# An antibody Fv against a LAGLIDADG domain-containing protein

The starting design is an antibody Fv that sits against the helices and an adjoining loop of a homing endonuclease LAGLIDADG domain-containing protein from Candidatus Pacearchaeota.

Target: MKLKPSAKMKRRYLLIRGGKKDIENAILDYIGILGWANSSPYFVGQKGKEWILAVNRKELDRVKASFAVYPEKIEVIKVSGTLRGIK

Starting design: VH: QVQLVQSGAEVKKPGASVKVSCKASGYTYGVNLINWVRQATGQGLEWMGWMNMKYGRAGYAQKFQGRVTMTRNTSISTAYMELSSLRSEDTAVYYCARLQPSFDSGGGDYLGVWGQGTTVTVSS VL: QSVLTQPPSVSAAPGQKVTISCSGSSSNIGKFSVYWYQQLPGTAPKLLIYSNNQRPSGIPDRFSGSKSGTSATLGITGLQTGDEADYYCGTGDADVTLAHVFGGGTKLTVL

Predicted complex (target, then binder):
Amino acid sequence: MKLKPSAKMKRRYLLIRGGKKDIENAILDYIGILGWANSSPYFVGQKGKEWILAVNRKELDRVKASFAVYPEKIEVIKVSGTLRGIK
Amino acid sequence: QVQLVQSGAEVKKPGASVKVSCKASGYTYGVNLINWVRQATGQGLEWMGWMNMKYGRAGYAQKFQGRVTMTRNTSISTAYMELSSLRSEDTAVYYCARLQPSFDSGGGDYLGVWGQGTTVTVSS
Amino acid sequence: QSVLTQPPSVSAAPGQKVTISCSGSSSNIGKFSVYWYQQLPGTAPKLLIYSNNQRPSGIPDRFSGSKSGTSATLGITGLQTGDEADYYCGTGDADVTLAHVFGGGTKLTVL
């Protein structure tokens, strides 16, 4: 049996002020390892002091909620459907 | 299965405070946010805020900023909502409700399990 | 004024069908899943529909939900007198993380 390419995941890009480890821990604490896999977070790079994080569009709101409840401050500065829109 | 059991009815005078408790029993996994929603007689539902049982962090609706405090005691699985500087328009039934994750498209989590409600009457 | 707009009342005879609308905006219904609650007199709200059109266990299939654009609809067929209740729609809010916004409620009368 041949595996077909998966359908393209639509992404959202977040510009985030906060520690990289805090961002990762917040997501894992809130939605667990399955939620991490579903959100497929990927650090694209940095813009100054802020991280650029790509996530599955369907999970954006859970990712934002994870930052809101986390005890260390994680601030979402901007959200865009394109990487260009983050710059 | 989660059940939420709230403290009994309260009668208060204007200017006082009230603290309503919400004890969670049964099994809870993952996200454990307790929300507070109130309903004045003959009126609709009004969201007041959320509190995370694990970390104790809370977020409040703008209308209640400065008057509401949401806390918990993890050793007895109990959430609390305290509303200060009470006025007659705070007369309502106060509900706690647990956030349930939605795993389908659309992304919205919802209030799936509700406490029985606590009637708070503010009168002179 | 509620954030989401519902008709204040609807009525129909036993056995008939009724729909209850819920109108919002791009920042709430247009972005988030819609849920519906039934509130029988003197009781706490009970989850009726989640994720726009999903029924929790124990909710009969004569209750249905749908969402289109910035509006949602609750459908009830085979009306029974026990369906007399207030019905609320709810959803999230793009401007306030973890907030819940509700409709003003619809009183269903079964005549």

Binder residues are marked HC (heavy chain) or LC (light chain), and unmarked residues are the target's. Numbering runs sequentially along each chain. Every structure and outcome here is computed, not measured.

HC Val31, Leu33, Trp50 and Asn52 cover a patch formed by target Tyr30, Ala68 and Val69, while LC Thr97 and Leu98 rest on Ala65. Salt bridges join HC Asp109 to Arg62 and LC Lys31 to Asp61.

## The salt bridges and the nonpolar patch

HC Asn52 touches Val69, and HC Asp109 pairs with Arg62. Say we engineer HC N52I/D109N into the binder. Is the prediction a gain, a loss or no real change in binding?

A large loss, with no reliable bound pose. Removing the charge that faces Arg62 is a plausible cause, but the two swaps cannot be separated.

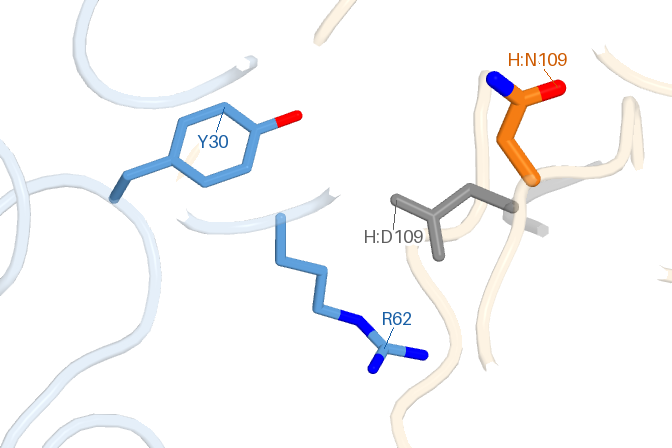
HC D109N, laid onto the earlier pose near Tyr30 and Arg62, with the old side chain gray, the new one orange and target residues blue. Here and below, any dashes link polar atoms that lie close in one sampled model; the text goes by what most predictions agree on, which may be fewer bonds.

LC Lys31 pairs with Asp61, and LC Thr97 touches Ala65. Does LC K31R/T97I improve predicted binding, or is it a liability?

It improves predicted binding, and this design becomes the parent sequence for further swaps. LC Arg31 keeps the salt bridge and lies against Asp61, though near the like charge of Lys64. LC Ile97 reaches Lys64, Ala65 and Ala68. Broader packing probably helps, and either swap could be responsible.

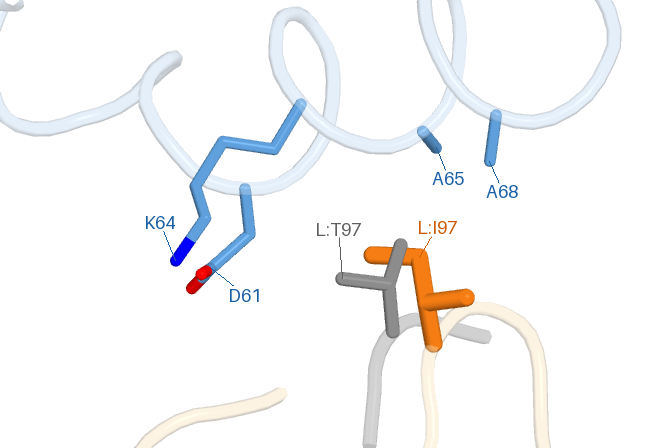
LC T97I with Asp61, Lys64, Ala65 and Ala68.

HC Leu33 lies against Tyr30 and Val69. Predicted gain, loss or no change from HC L33H?

Loss. Histidine only grazes those two residues. Its flat, polar ring seems to fit this hydrophobic spot less well, so leucine stays.

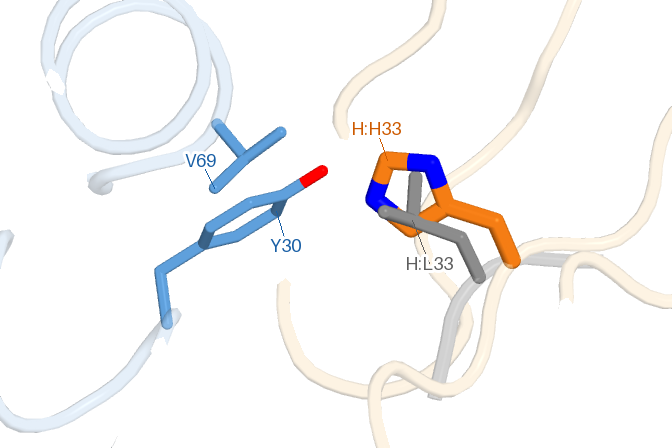
HC L33H beside Tyr30 and Val69.

LC Ile97 spans Lys64, Ala65 and Ala68. Suppose we are deciding whether to order LC I97L. Is it expected to bind better or worse than the parent sequence?

Neither; it comes out about the same, and isoleucine stays. Leucine covers the same residues, suggesting that either branching pattern fits. New hydrogen bonds from HC Arg57 to the Ala68 backbone and from HC Asp109 to Tyr30 bring no clear benefit.

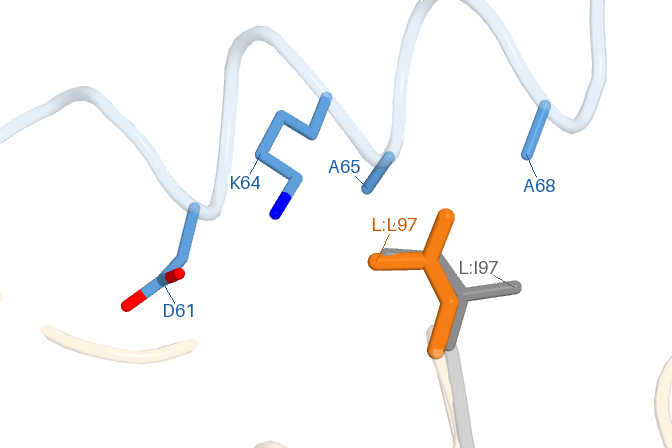
LC I97L among Asp61, Lys64, Ala65 and Ala68.

## Around Val69 and Ala65

HC Asn52 contacts only Val69. How does HC N52R bind in the model, compared with the parent sequence?

It is predicted to bind more tightly, and the swap is carried forward. Arginine still touches Val69 and adds a salt bridge to Asp29 and a hydrogen bond to that residue's backbone. Its length probably lets it cover the valine while bringing a positive charge to the acid. Nearby, HC Arg57 gains a hydrogen bond to the Ala68 backbone, and HC Tyr55 loses contact with Tyr70.

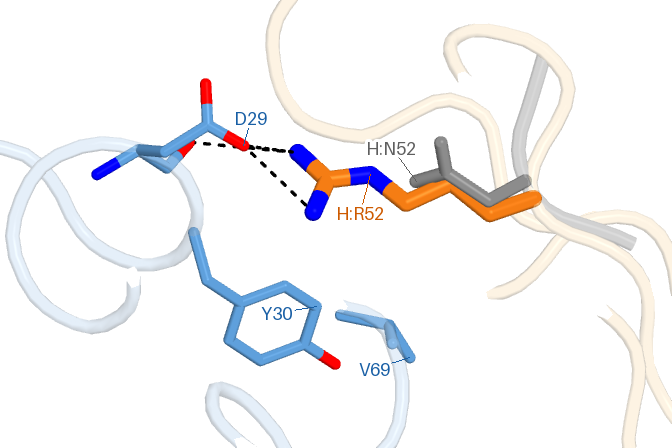
HC N52R with Asp29, Tyr30 and Val69.

LC Leu98 rests on Ala65. Which predicted bin does LC L98F belong in: stronger binder, weaker binder or no change?

Weaker binder, by a wide predicted margin, so leucine stays. The model cannot place this design with confidence. A side chain facing alanine sits close to the helix, where there may be too little room for a rigid ring.

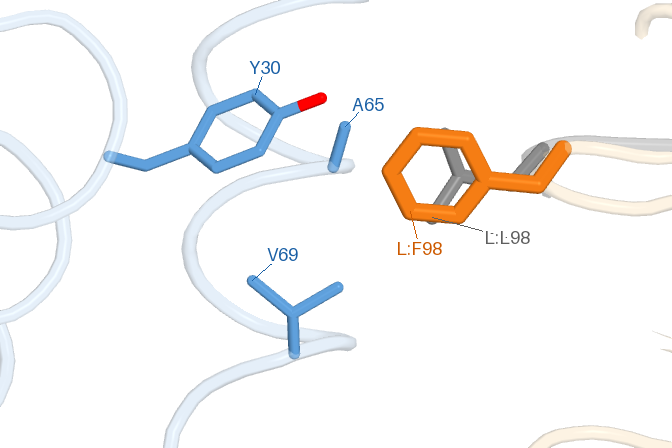
LC L98F near Tyr30, Ala65 and Val69.

HC Leu33 now touches Tyr30, and LC Phe32 lies against Asp61. Say we build HC L33K/LC F32L. Should we expect a gain, a loss or no real change?

A large loss, and neither swap is kept. No dependable pose emerges. Lysine may bury a charge in the hydrophobic patch, and leucine may cover Asp61 less well than the ring does, but neither effect is isolated.

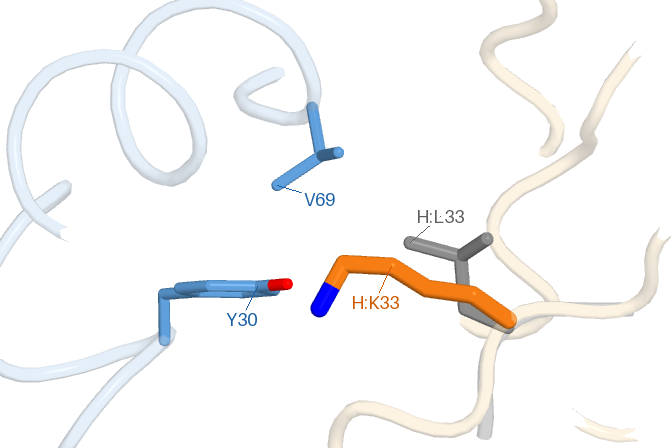
HC L33K, laid onto the earlier pose beside Tyr30 and Val69.

HC Trp50 covers Ala68 and Val69. Does HC W50I improve modelled binding, or is it a liability?

It's a liability in the model, and tryptophan stays. Isoleucine makes no lasting contact with the target, probably because it lacks the indole's reach. A new contact between HC Phe103 and Arg62 does not make up the difference.

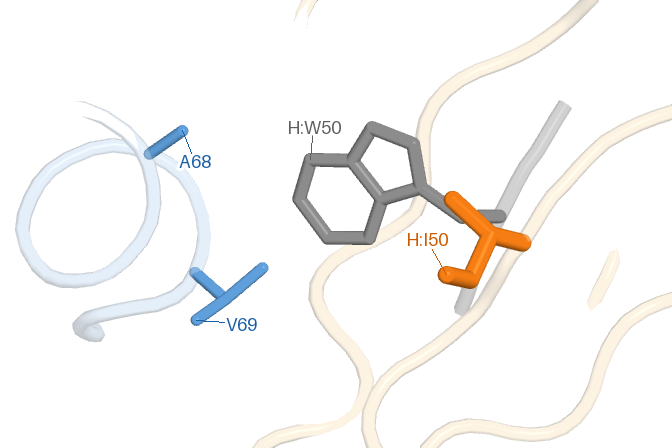
HC W50I with Ala68 and Val69.

HC Asp109 forms its salt bridge with Arg62, while LC Leu98 meets Ala65. Computed gain, loss or no change from HC D109S/LC L98I?

Loss, and a large one, so the parent sequence stands. The bound arrangement is uncertain. Serine cannot form the salt bridge, and isoleucine moves bulk nearer the backbone; either or both could matter.

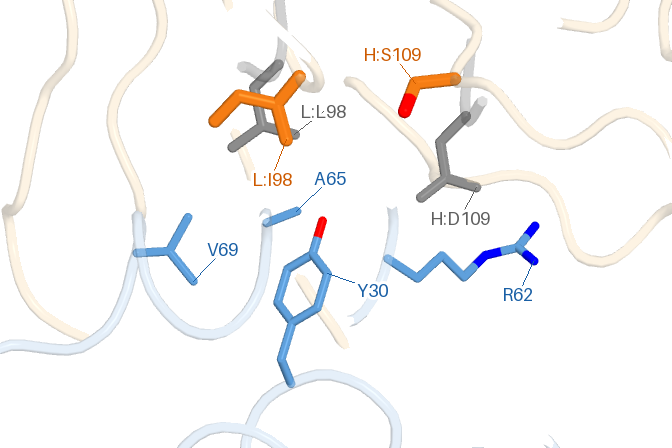
HC D109S/LC L98I, laid onto the earlier pose with Tyr30, Arg62, Ala65 and Val69.

## From the Ala65 helix to the Tyr70 loop

HC Tyr55 hydrogen-bonds to Asp29 and lies against it and Pro71. HC Arg57 touches Val69 and hydrogen-bonds to the backbones of Ala68 and Tyr70. If we order HC Y55M/R57Y, should we expect better or worse binding than from the parent sequence?

Worse; predicted binding drops sharply, and both swaps are discarded. There is no trustworthy pose to inspect. Methionine cannot reproduce tyrosine's hydrogen bond to Asp29, and a ring at HC position 57 may crowd the loop, but the cause is unresolved.

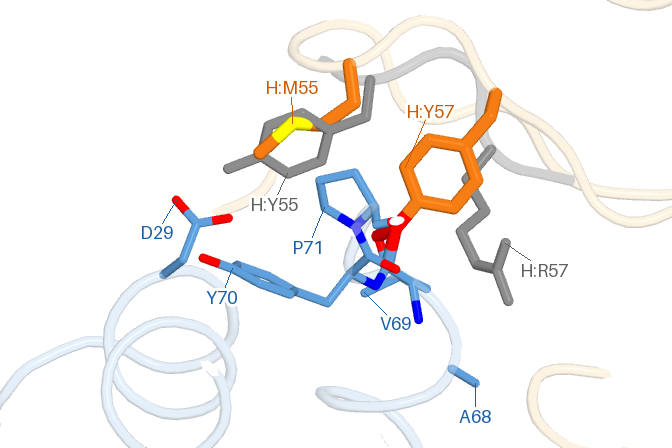
HC Y55M/R57Y with Asp29, Ala68, Val69, Tyr70 and Pro71.

HC Arg57 thus still lies over Val69, bonded to the Ala68 and Tyr70 backbones. How is HC R57K predicted to bind compared with the parent sequence?

More tightly in the model, so lysine joins the parent sequence. It has the same hydrogen-bond partners and also touches Val69, so the contacts do not explain the gain. A smaller tip may simply fit more easily.

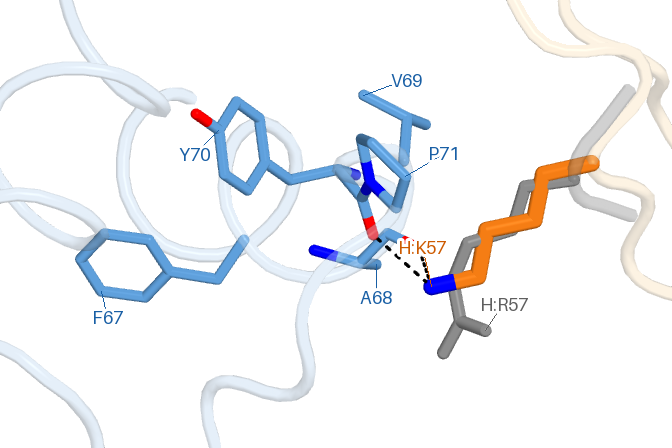
HC R57K beside Phe67, Ala68, Val69, Tyr70 and Pro71.

LC Leu98 still sits on Ala65. Where does the prediction sort LC L98Y: stronger binder, weaker binder or no change?

A much weaker predicted binder, with no convincing pose, so leucine remains. Tyrosine fares as phenylalanine does, supporting the inference that this site is too tight for an aromatic ring.

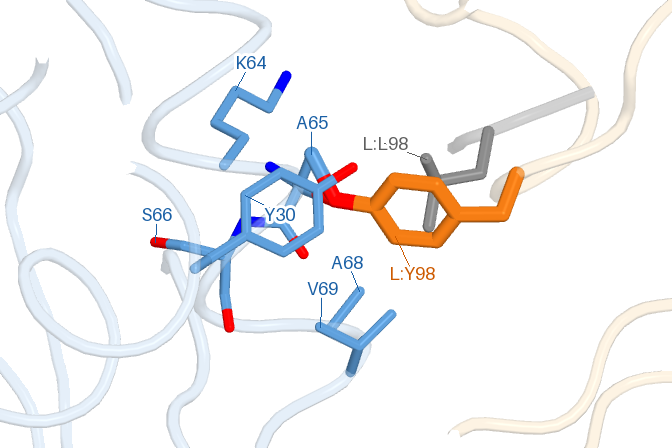
LC L98Y with Tyr30, Lys64, Ala65, Ser66, Ala68 and Val69.

HC Lys57 touches Val69 and bonds to the Ala68 and Tyr70 backbones. Say we introduce HC K57I. Does the model show a gain, a loss or no real change?

No real change, and lysine stays. Isoleucine gives up the hydrogen bonds but nestles against Val69 and Tyr70, while HC Arg52 gains a hydrogen bond to the Val69 backbone. These changes appear to balance.

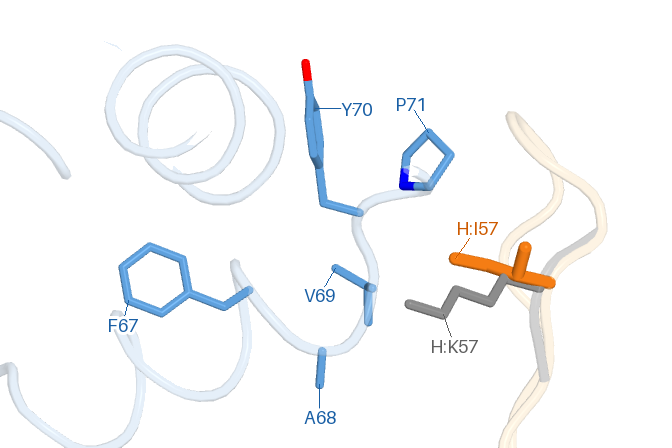
HC K57I near Phe67, Ala68, Val69, Tyr70 and Pro71.

HC K57M replaces the same lysine, with its backbone bonds and Val69 contact. Predicted gain, loss or no change?

No change to speak of, so lysine is again retained. Methionine lies along Val69, Tyr70 and Pro71. HC Arg52 again bonds to the Val69 backbone, and the HC Gly106 backbone bonds to Glu59. Nonpolar packing, with adjustments elsewhere, seems able to replace lysine's hydrogen bonds.

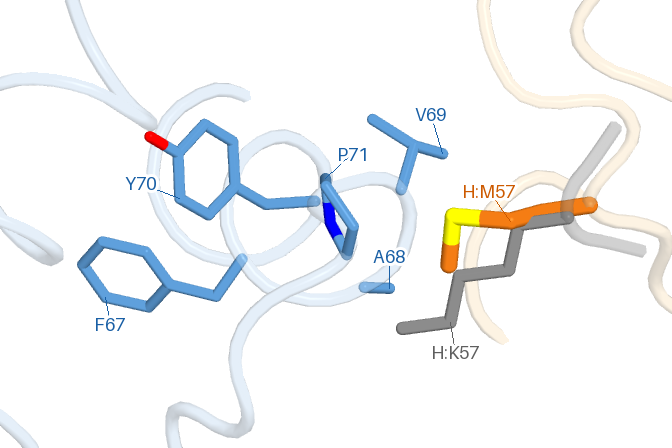
HC K57M with Phe67, Ala68, Val69, Tyr70 and Pro71.

## The CDR-H3 loop

HC Pro101 has no consistent contact with the target. How does the computed binding of HC P101L compare with that of the parent sequence?

It is predicted to bind more tightly, and the swap is kept. Leucine meets Tyr30, Ile31 and Arg62. HC Phe103 now reaches Ile31 and Leu34, and the HC Gly108 backbone hydrogen-bonds to Arg62. Leucine probably fills unused space, and removing proline's constraint may let the loop settle closer.

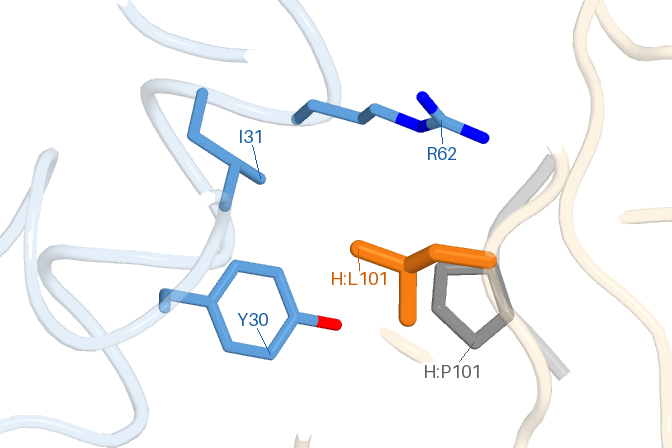
HC P101L among Tyr30, Ile31 and Arg62.

## The whole interface

The best design carries HC N52R/R57K/P101L and LC K31R/T97I. It ranks far above the start, with a confidently predicted interface.

Its sequence: VH: QVQLVQSGAEVKKPGASVKVSCKASGYTYGVNLINWVRQATGQGLEWMGWMRMKYGKAGYAQKFQGRVTMTRNTSISTAYMELSSLRSEDTAVYYCARLQLSFDSGGGDYLGVWGQGTTVTVSS VL: QSVLTQPPSVSAAPGQKVTISCSGSSSNIGRFSVYWYQQLPGTAPKLLIYSNNQRPSGIPDRFSGSKSGTSATLGITGLQTGDEADYYCGTGDADVILAHVFGGGTKLTVL

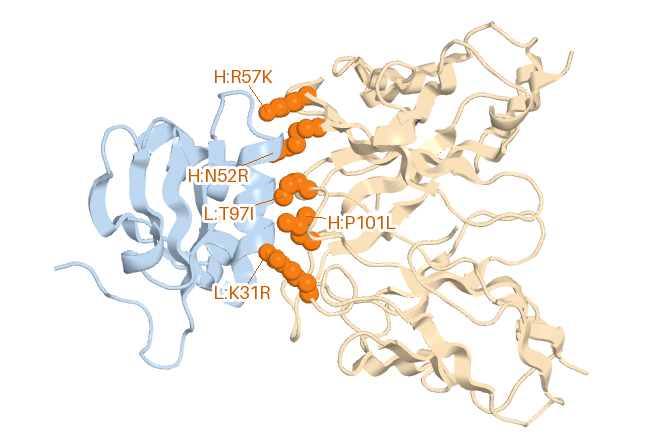
The final complex, with the target pale blue, the binder pale orange and side chains that differ from the start as orange spheres.

The predictions favor hydrophobic cover across the helices: leucine at HC 101 against Tyr30 and Ile31, leucine at HC 33, and a large ring at HC 50 to reach Val69. Over Ala65, they favor isoleucine or leucine at LC 97 and leucine at LC 98.

Around that center they favor complementary charges, most clearly HC Arg52 facing Asp29. The best design also has LC Arg31 facing Asp61, HC Asp109 facing Arg62 and HC Tyr55 bonded to Asp29, though none is tested alone. HC 57 is more tolerant: lysine outranks arginine, and isoleucine or methionine does about as well as lysine.

The predictions argue against aromatic rings at LC 98, histidine at HC 33 and shrinking HC Trp50 to isoleucine. Paired swaps also suggest caution about placing a charge at HC 33 or removing the one at HC 109.